# Design review: a minibinder against a Saccharomycetaceae ferroxidase

Target ferroxidase sequence, possibly a single domain of the protein: MRAPPELAQLTPQAYHKQADEFLNDLLDRLEALGDERPDIIADSEYSQGVLTLSVPALGTYVINKQPPNKQIWLSSPVSGPNRYDLIDGEWVSLRDGSRLMAVLSRELGRALDNPDYAL

Starting minibinder, 76 residues: MSEEKRKKILELAMKVNFQFVNRELKLILMTYLEYLAKNPEKIESIKEDMKDIFEFFGDPEAGEEVVDEFIKILKQ

Structure prediction before any mutation:
């Protein structure tokens, strides 16, 4: 017996809702940081499933939806490419166990000289 | 990374322009090259990393051809 779709199964509609909510929330946080520290965040934009983030000290990040796999993919100039699945409400890499928001927080923390930084 | 390598890599990125998503591919590839410049030992993973990048565009075989050309440029 399969669990009801609303409780157990990630549908394409639910994937897009969850991924867009995460990426829009991330954009809001990056914009707030950029308003406070424009020297750290030069630009951030989310359009058509692709978030781009310009961090002069680190490089350019691309964070995008990958609908066929129901994933979010990260292209980091610091840690390289990675893929994240939605597991228990968090975007987590099955390759290394990292949480997407934690990776971004840690890498931005380096640019902020703040090892405890959290987005 | 030297100006000559940067120019050759940009030319390769434009050569693999898949008419439908060339801007995103270029951004992702340039970000990856920045990562390799900071982590030169990661060149050993280039084939796997490029396979992941080109899965986004639905063409992993094109990724293999690009990888061979990237390796050639990087070894100059």
């Amino acid at each position: 017996m399969r669990a009801p779709p609303e409780l157990a199964q990630l549908t394409p509609q639910a994937y897009h809702k969850q991924a867009d909510e995460f990426l829009n929330d991330l954009l809001d946080r990056l914009e707030a940081l950029g308003d406070e520290r424009p020297d750290i965040i030069a630009d951030s934009e989310y359009s058509q499933g692709v978030l781009t983030l310009s961090v002069p000290a680190l490089g350019t990040y691309v964070i995008n939806k990958q609908p066929p796999n129901k994933q979010i993919w990260l292209s980091s100039p610091v840690s390289g490419p990675n893929r994240y699945d939605l597991i228990d409400g968090e975007w987590v890499s099955l390759r290394d166990g990292s949480r997407l928001m934690a990776v971004l927080s840690r890498e931005l923390g380096r640019a902020l000289d703040n090892p405890d930084y959290a987005l | 990374m030297s100006e000559e390598k940067r120019k050759k890599i940009l030319e390769l990125a434009m050569k693999v322009n898949f008419q439908f998503v060339n801007r995103e591919l270029k951004l992702i590839l340039m970000t990856y090259l920045e990562y390799l410049a900071k982590n030169p030992e990661k060149i050993e993973s280039i084939k796997e990393d490029m396979k992941d990048i080109f899965e986004f565009f639905g063409d992993p075989e094109a990724g293999e051809e690009v990888v061979d050309e990237f390796i050639k440029i990087l070894k100059q």

The site is a face of the target's β-sheet and its adjoining loops. Binder helix 2 crosses target V50, T60 and V62 and meets the target loop from S76 to P81, while helix 3 lies against target Q66, W73, P81 and R83. Below, residues not identified as the target's belong to the binder.

All structures and binding outcomes here are computed predictions, with no measurements behind them.

## T31→F and F56→A

The first candidate combines T31→F in helix 2 with F56→A in helix 3, and predicted binding is reduced relative to the start. Phenylalanine lacks the hydroxyl of T31, and the hydrogen bond to the target T60 backbone disappears, as does packing against target P77. The small A56 leaves target W73 and only grazes target Q66. The binder shifts, gaining salt bridges from D49 to target R83 and R95 while Y35 loses part of the loop. Neither substitution is kept.

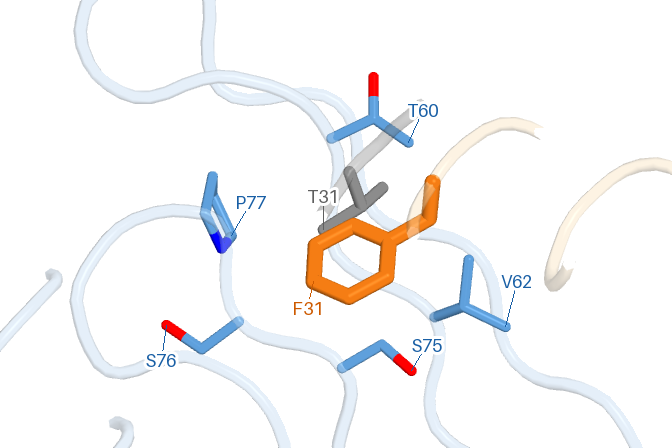
T31→F is shown with the old side chain gray, the new one orange, and target T60, V62 and S75 to P77 blue. Throughout, dashed lines are the polar contacts of just the one model drawn; the text goes by what most predictions agree on, which may be fewer bonds.

## Y32→E and Y35→M

With Y32→E and Y35→M in helix 2, predicted affinity falls sharply. In the starting design, Y32 rests on target P81 and Y35 lies along target P77 to G80. The candidate cannot be placed reliably on the target. Aromatic rings plausibly suit this loop's prolines and exposed backbone, though the two losses cannot be separated.

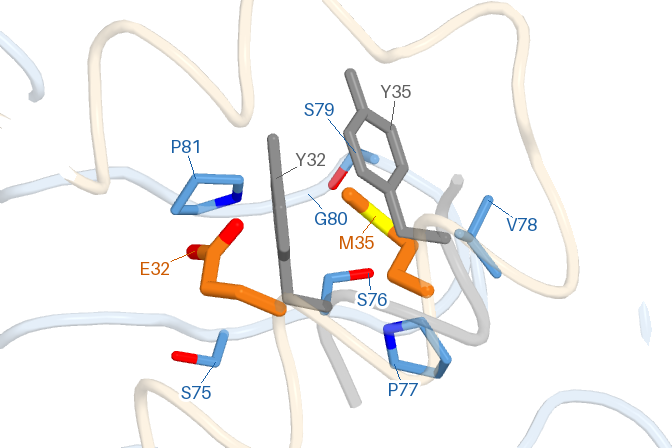
Y35→M and Y32→E are shown with target S75 to P81.

## F56→Q

F56→Q alone, in helix 3, greatly improves predicted binding. Where phenylalanine packs against target Q66 and W73, glutamine hydrogen-bonds to target Q66, suggesting that a neutral amide better suits this polar partner. Elsewhere, I46 meets target P81 and D49 forms salt bridges with target R83 and R95, while K38 loses its bond to the target L58 backbone. The same I46 and D49 gains appear in the first candidate, so they do not guarantee improvement. This candidate becomes the best design so far.

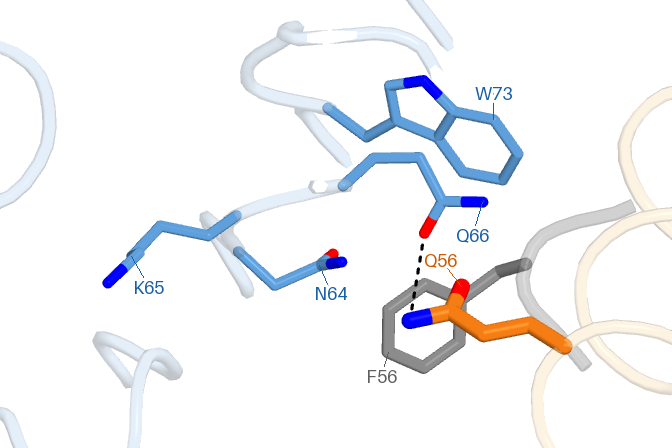
F56→Q is shown beside target N64, K65, Q66 and W73.

## E34→Y and Q56→L

A candidate carrying E34→Y in helix 2 and Q56→L in helix 3 underperforms the best design so far in silico. Y34 trades a hydrogen bond to the target T60 backbone for packing against target P77. Leucine cannot reproduce the amide's bond to target Q66 and makes only marginal contact there. Either lost bond could explain the decline, and both E34 and Q56 stay.

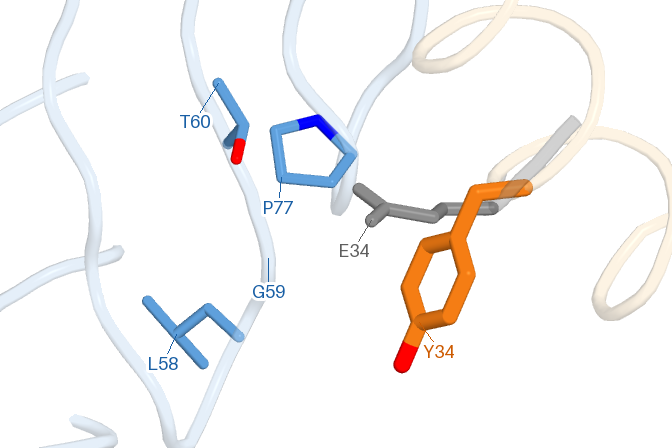
E34→Y is shown with target L58, G59, T60 and P77.

## E24→L and K38→E

E24→L and K38→E, toward opposite ends of helix 2, leave predicted binding essentially unchanged. L24 keeps the contact with target V50 and adds target N64, while position 38 gives up a faint contact with target L58. Y32 gains target S75, and F57 takes over from D52 and I53 against target W73. These changes may be minor or may cancel, and the pair is not adopted.

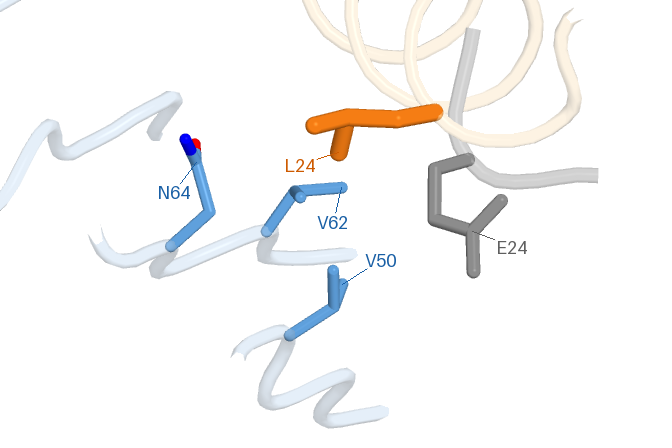
E24→L is shown with target V50, V62 and N64.

## D49→R and Q56→E

Pairing D49→R with Q56→E in helix 3 is computed to be strongly unfavorable. Beforehand, D49 touches target P81 and pairs with target R83 and R95, while Q56 bonds to target Q66. Afterward, no dependable binding mode emerges. Repulsion between R49 and the target arginines is a likely cause, although the new charge at position 56 may contribute. Both substitutions are dropped.

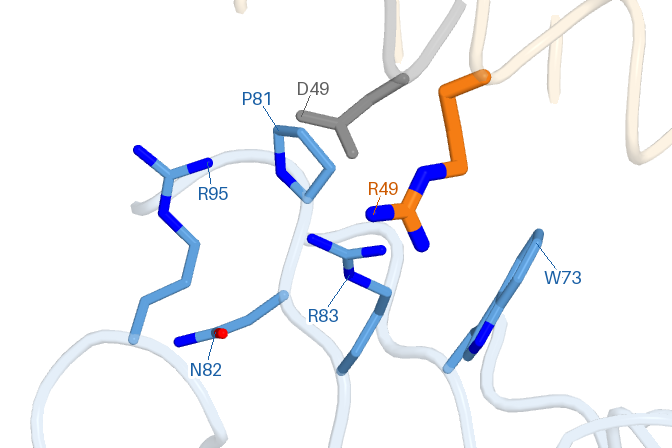
D49→R is shown near target W73, P81, R83 and R95.

## L27→G

L27→G in helix 2 causes a large fall in predicted affinity. Leucine sits against target T52, whereas glycine merely brushes target V62, and added packing between binder D52 and target R83 does not compensate. Removing the side chain probably costs nonpolar contact, and glycine's flexibility may also weaken the helix. L27 stays.

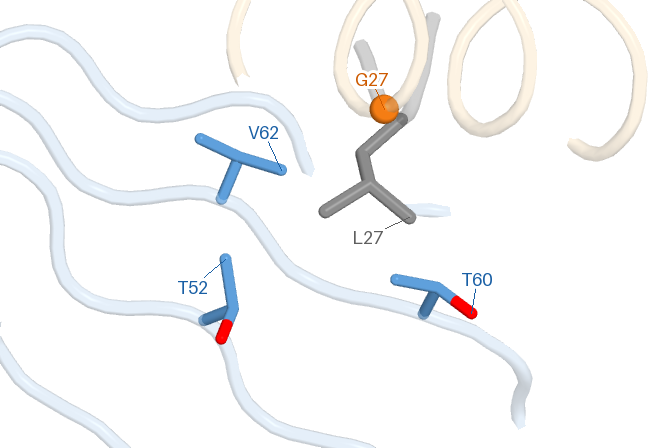
L27→G is shown with target T52, T60 and V62.

## R23→H and Y35→L

When helix 2 takes R23→H and Y35→L, predicted binding is greatly reduced. The best design so far has a salt bridge from R23 to target E45 and the Y35 ring along target P77 to G80, but this candidate's placement is uncertain. Mostly neutral histidine is a poor salt-bridge partner, and leucine lacks tyrosine's broad face. Either could be responsible, and neither is retained.

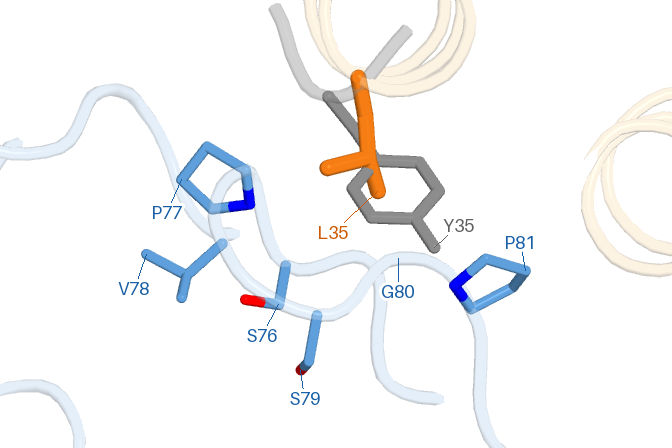
Y35→L is shown with target S76 to P81, with the candidate laid onto the earlier design's pose.

## I46→F

The candidate with I46→F in helix 3 underperforms by a wide margin in silico. Isoleucine rests against target P81, but phenylalanine finds no lasting target contact. The position seems to depend on shape as well as hydrophobicity, with a branched side chain fitting where a larger, rigid ring does not. I46 is kept.

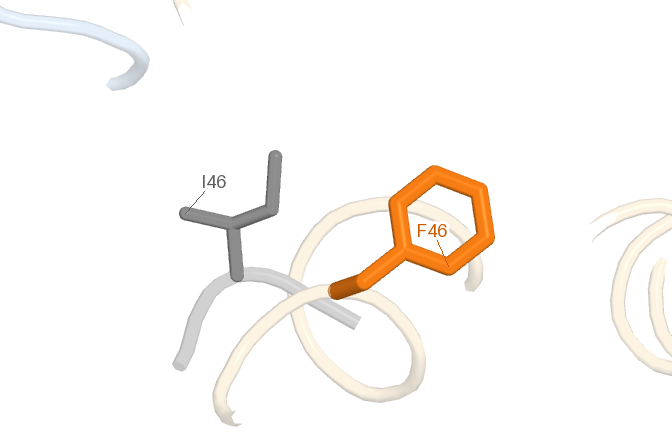
I46→F is shown with the old binder laid onto the new pose and no target residue close enough to draw.

## D49→H and Q56→M

With D49→H and Q56→M in helix 3, predicted affinity falls. H49 still touches target P81 but loses the salt bridges to target R83 and R95. M56 exchanges the hydrogen bond for packing against target Q66 and W73, much like the original phenylalanine. Although Y32 gains target S75, packing apparently cannot replace the polar interactions, and the pair is set aside.

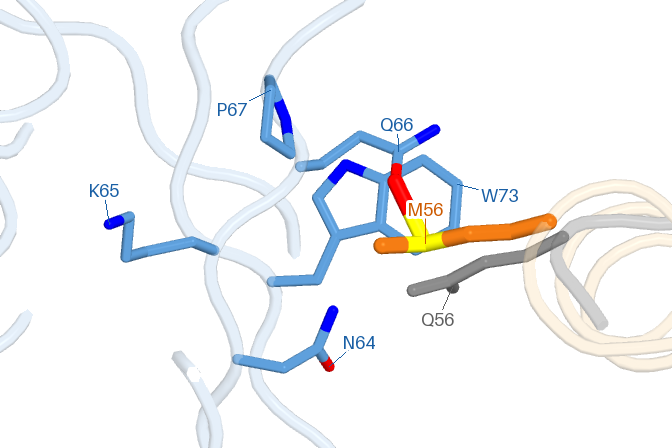
Q56→M is shown with target N64 to P67 and W73.

## Y32→W

On its own, Y32→W in helix 2 is computed to be unfavorable. Tryptophan preserves tyrosine's packing against target P81 and adds a hydrogen bond to target S75, so the contacts do not explain the result. The larger ring may carry a cost in fit. Y32 remains.

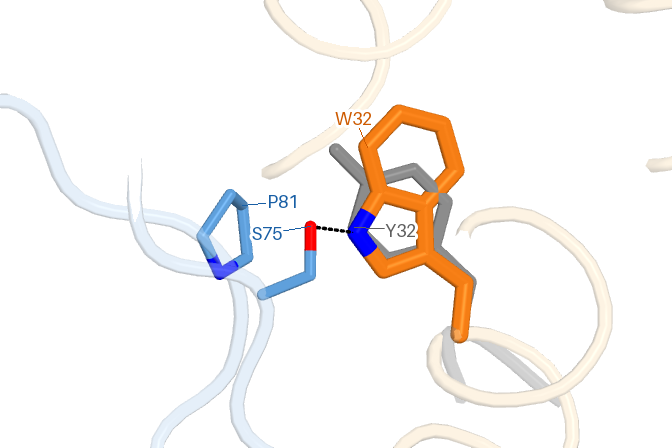
Y32→W is shown beside target S75 and P81.

## Y35→L and D49→Y

Combining Y35→L in helix 2 with D49→Y in helix 3 sharply reduces predicted binding. The candidate removes both the ring lying along target P77 to G80 and the carboxylate serving target R83 and R95, and its new contacts cannot be assigned with confidence. The result fits a need for either feature or both. Neither substitution goes forward.

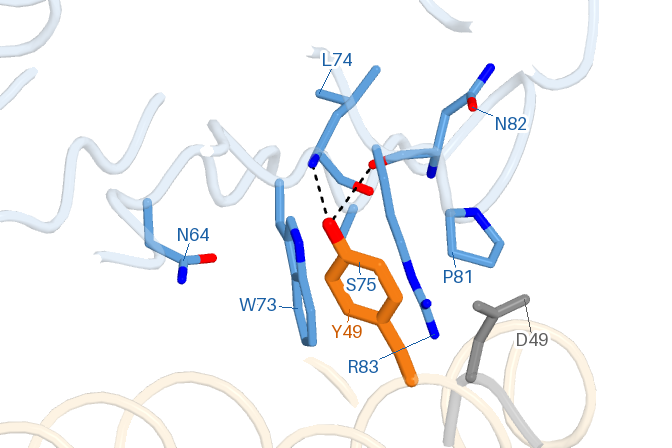
D49→Y is shown near target W73, S75, P81 and R83.

## L27→M and L33→V

With L27→M and L33→V in helix 2, predicted affinity rises. Methionine packs against target T52 as leucine does, position 33 has no stable target contact before or after, and I28 gains target S75. Flexible methionine may settle better on the sheet, or valine may adjust the binder's own packing, but their effects are not separated. Both join F56→Q in the best design so far.

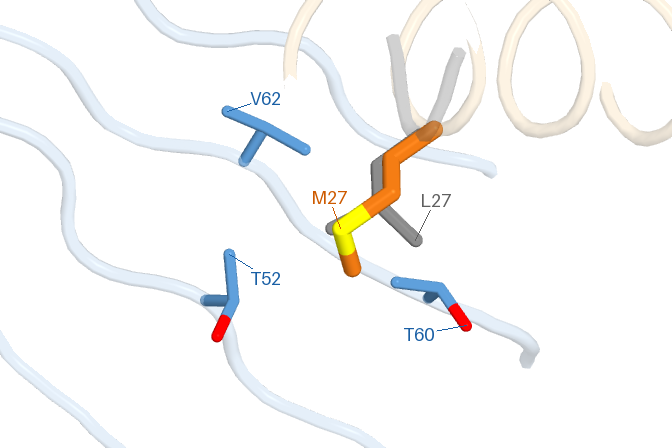
L27→M is shown with target T52, T60 and V62.

## E34→Q and K38→R

E34→Q and K38→R in helix 2 make no appreciable difference to predicted binding. Q34 preserves the hydrogen bond to the target T60 backbone and adds contact with target G59, suggesting that this bond needs no charge. R38 bonds to the backbones of target L58 and P77, where K38 has no persistent contact. The cost of ordering and desolvating arginine may offset that gain. The pair is not carried forward.

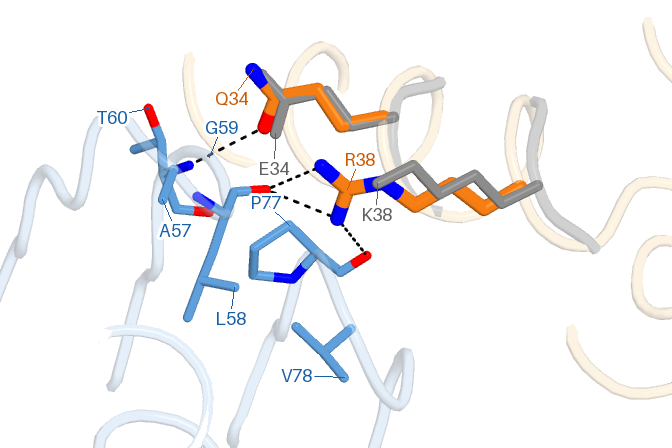
E34→Q and K38→R are shown with target A57 to T60, P77 and V78.

## E24→I and Y35→T

A candidate bearing E24→I and Y35→T in helix 2 underperforms severely in silico. Before the change, E24 touches target V50 and Y35 spans target P77 to G80; after it, the model finds no convincing arrangement. Threonine is probably too small to cover the loop. Every candidate lacking Y35 fares similarly, but each also carries another substitution. The best design so far stands.

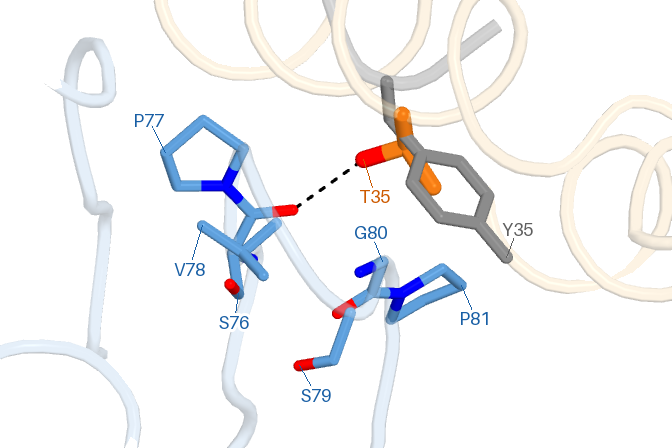
Y35→T is shown with target S76 to P81.

## E24→L and D52→E

E24→L in helix 2 together with D52→E in helix 3 improves predicted binding. L24 again touches target N64 as well as target V50. E52 keeps aspartate's packing against target W73 and salt bridge to target R83, perhaps with better geometry from its longer reach. Y32 gains target S75 as I28 loses it, F57 replaces I53 against target W73, and K38 regains its bond to the target L58 backbone.

The neutral result for E24→L with K38→E hints at a role for E52, but the partner and background differ, so neither substitution earns sole credit. Both are kept.

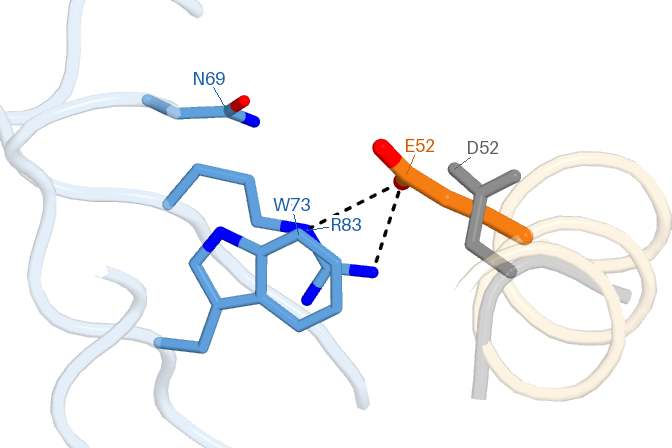
D52→E is shown with target N69, W73 and R83.

## E24→L, L27→M, L33→V, D52→E and F56→Q together

The best design overall carries these five substitutions. It far outperforms the start in silico, and its interface is predicted with confidence.

Final sequence: MSEEKRKKILELAMKVNFQFVNRLLKMILMTYVEYLAKNPEKIESIKEDMKEIFEQFGDPEAGEEVVDEFIKILKQ

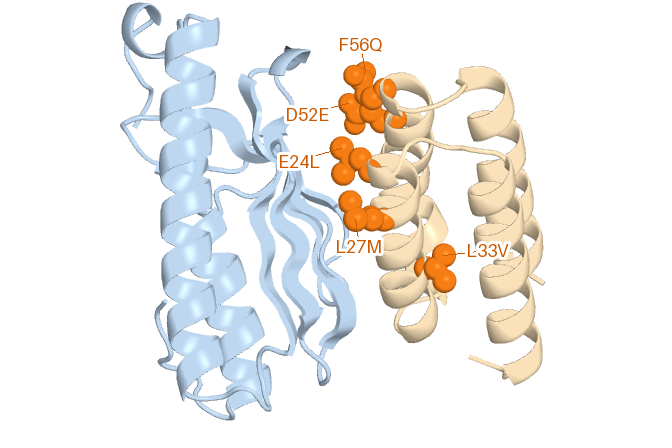
The whole final complex is shown with the target pale blue, the binder pale orange, and side chains that differ from the start as orange spheres.

## What this target wants from a binder

On helix 2, the predictions favor tyrosine at 35 along target P77 to G80 and at 32 against target S75 and P81. Nonpolar L24, M27 and I28 cover the sheet at target V50, T52 and V62, respectively. Polar T31 and E34 bond to the target T60 backbone, and glutamine appears acceptable at 34. Position 38 seems tolerant, although its variants come only in pairs.

On helix 3, they favor isoleucine at 46 against target P81, aspartate at 49 facing target R83 and R95, and an acidic side chain at 52 beside target R83, with E52 and F57 against target W73. Glutamine at 56, bonded to target Q66, is the only improvement traced to a single substitution.

The predictions argue directly against glycine at 27, tryptophan at 32 and phenylalanine at 46 or 56. Paired substitutions also caution against replacing Y35, removing the negative charge at 49, putting a bulky ring at 31, or exchanging Q56 for a nonpolar or acidic residue. Added contacts alone are an unreliable guide to better predicted binding at this site.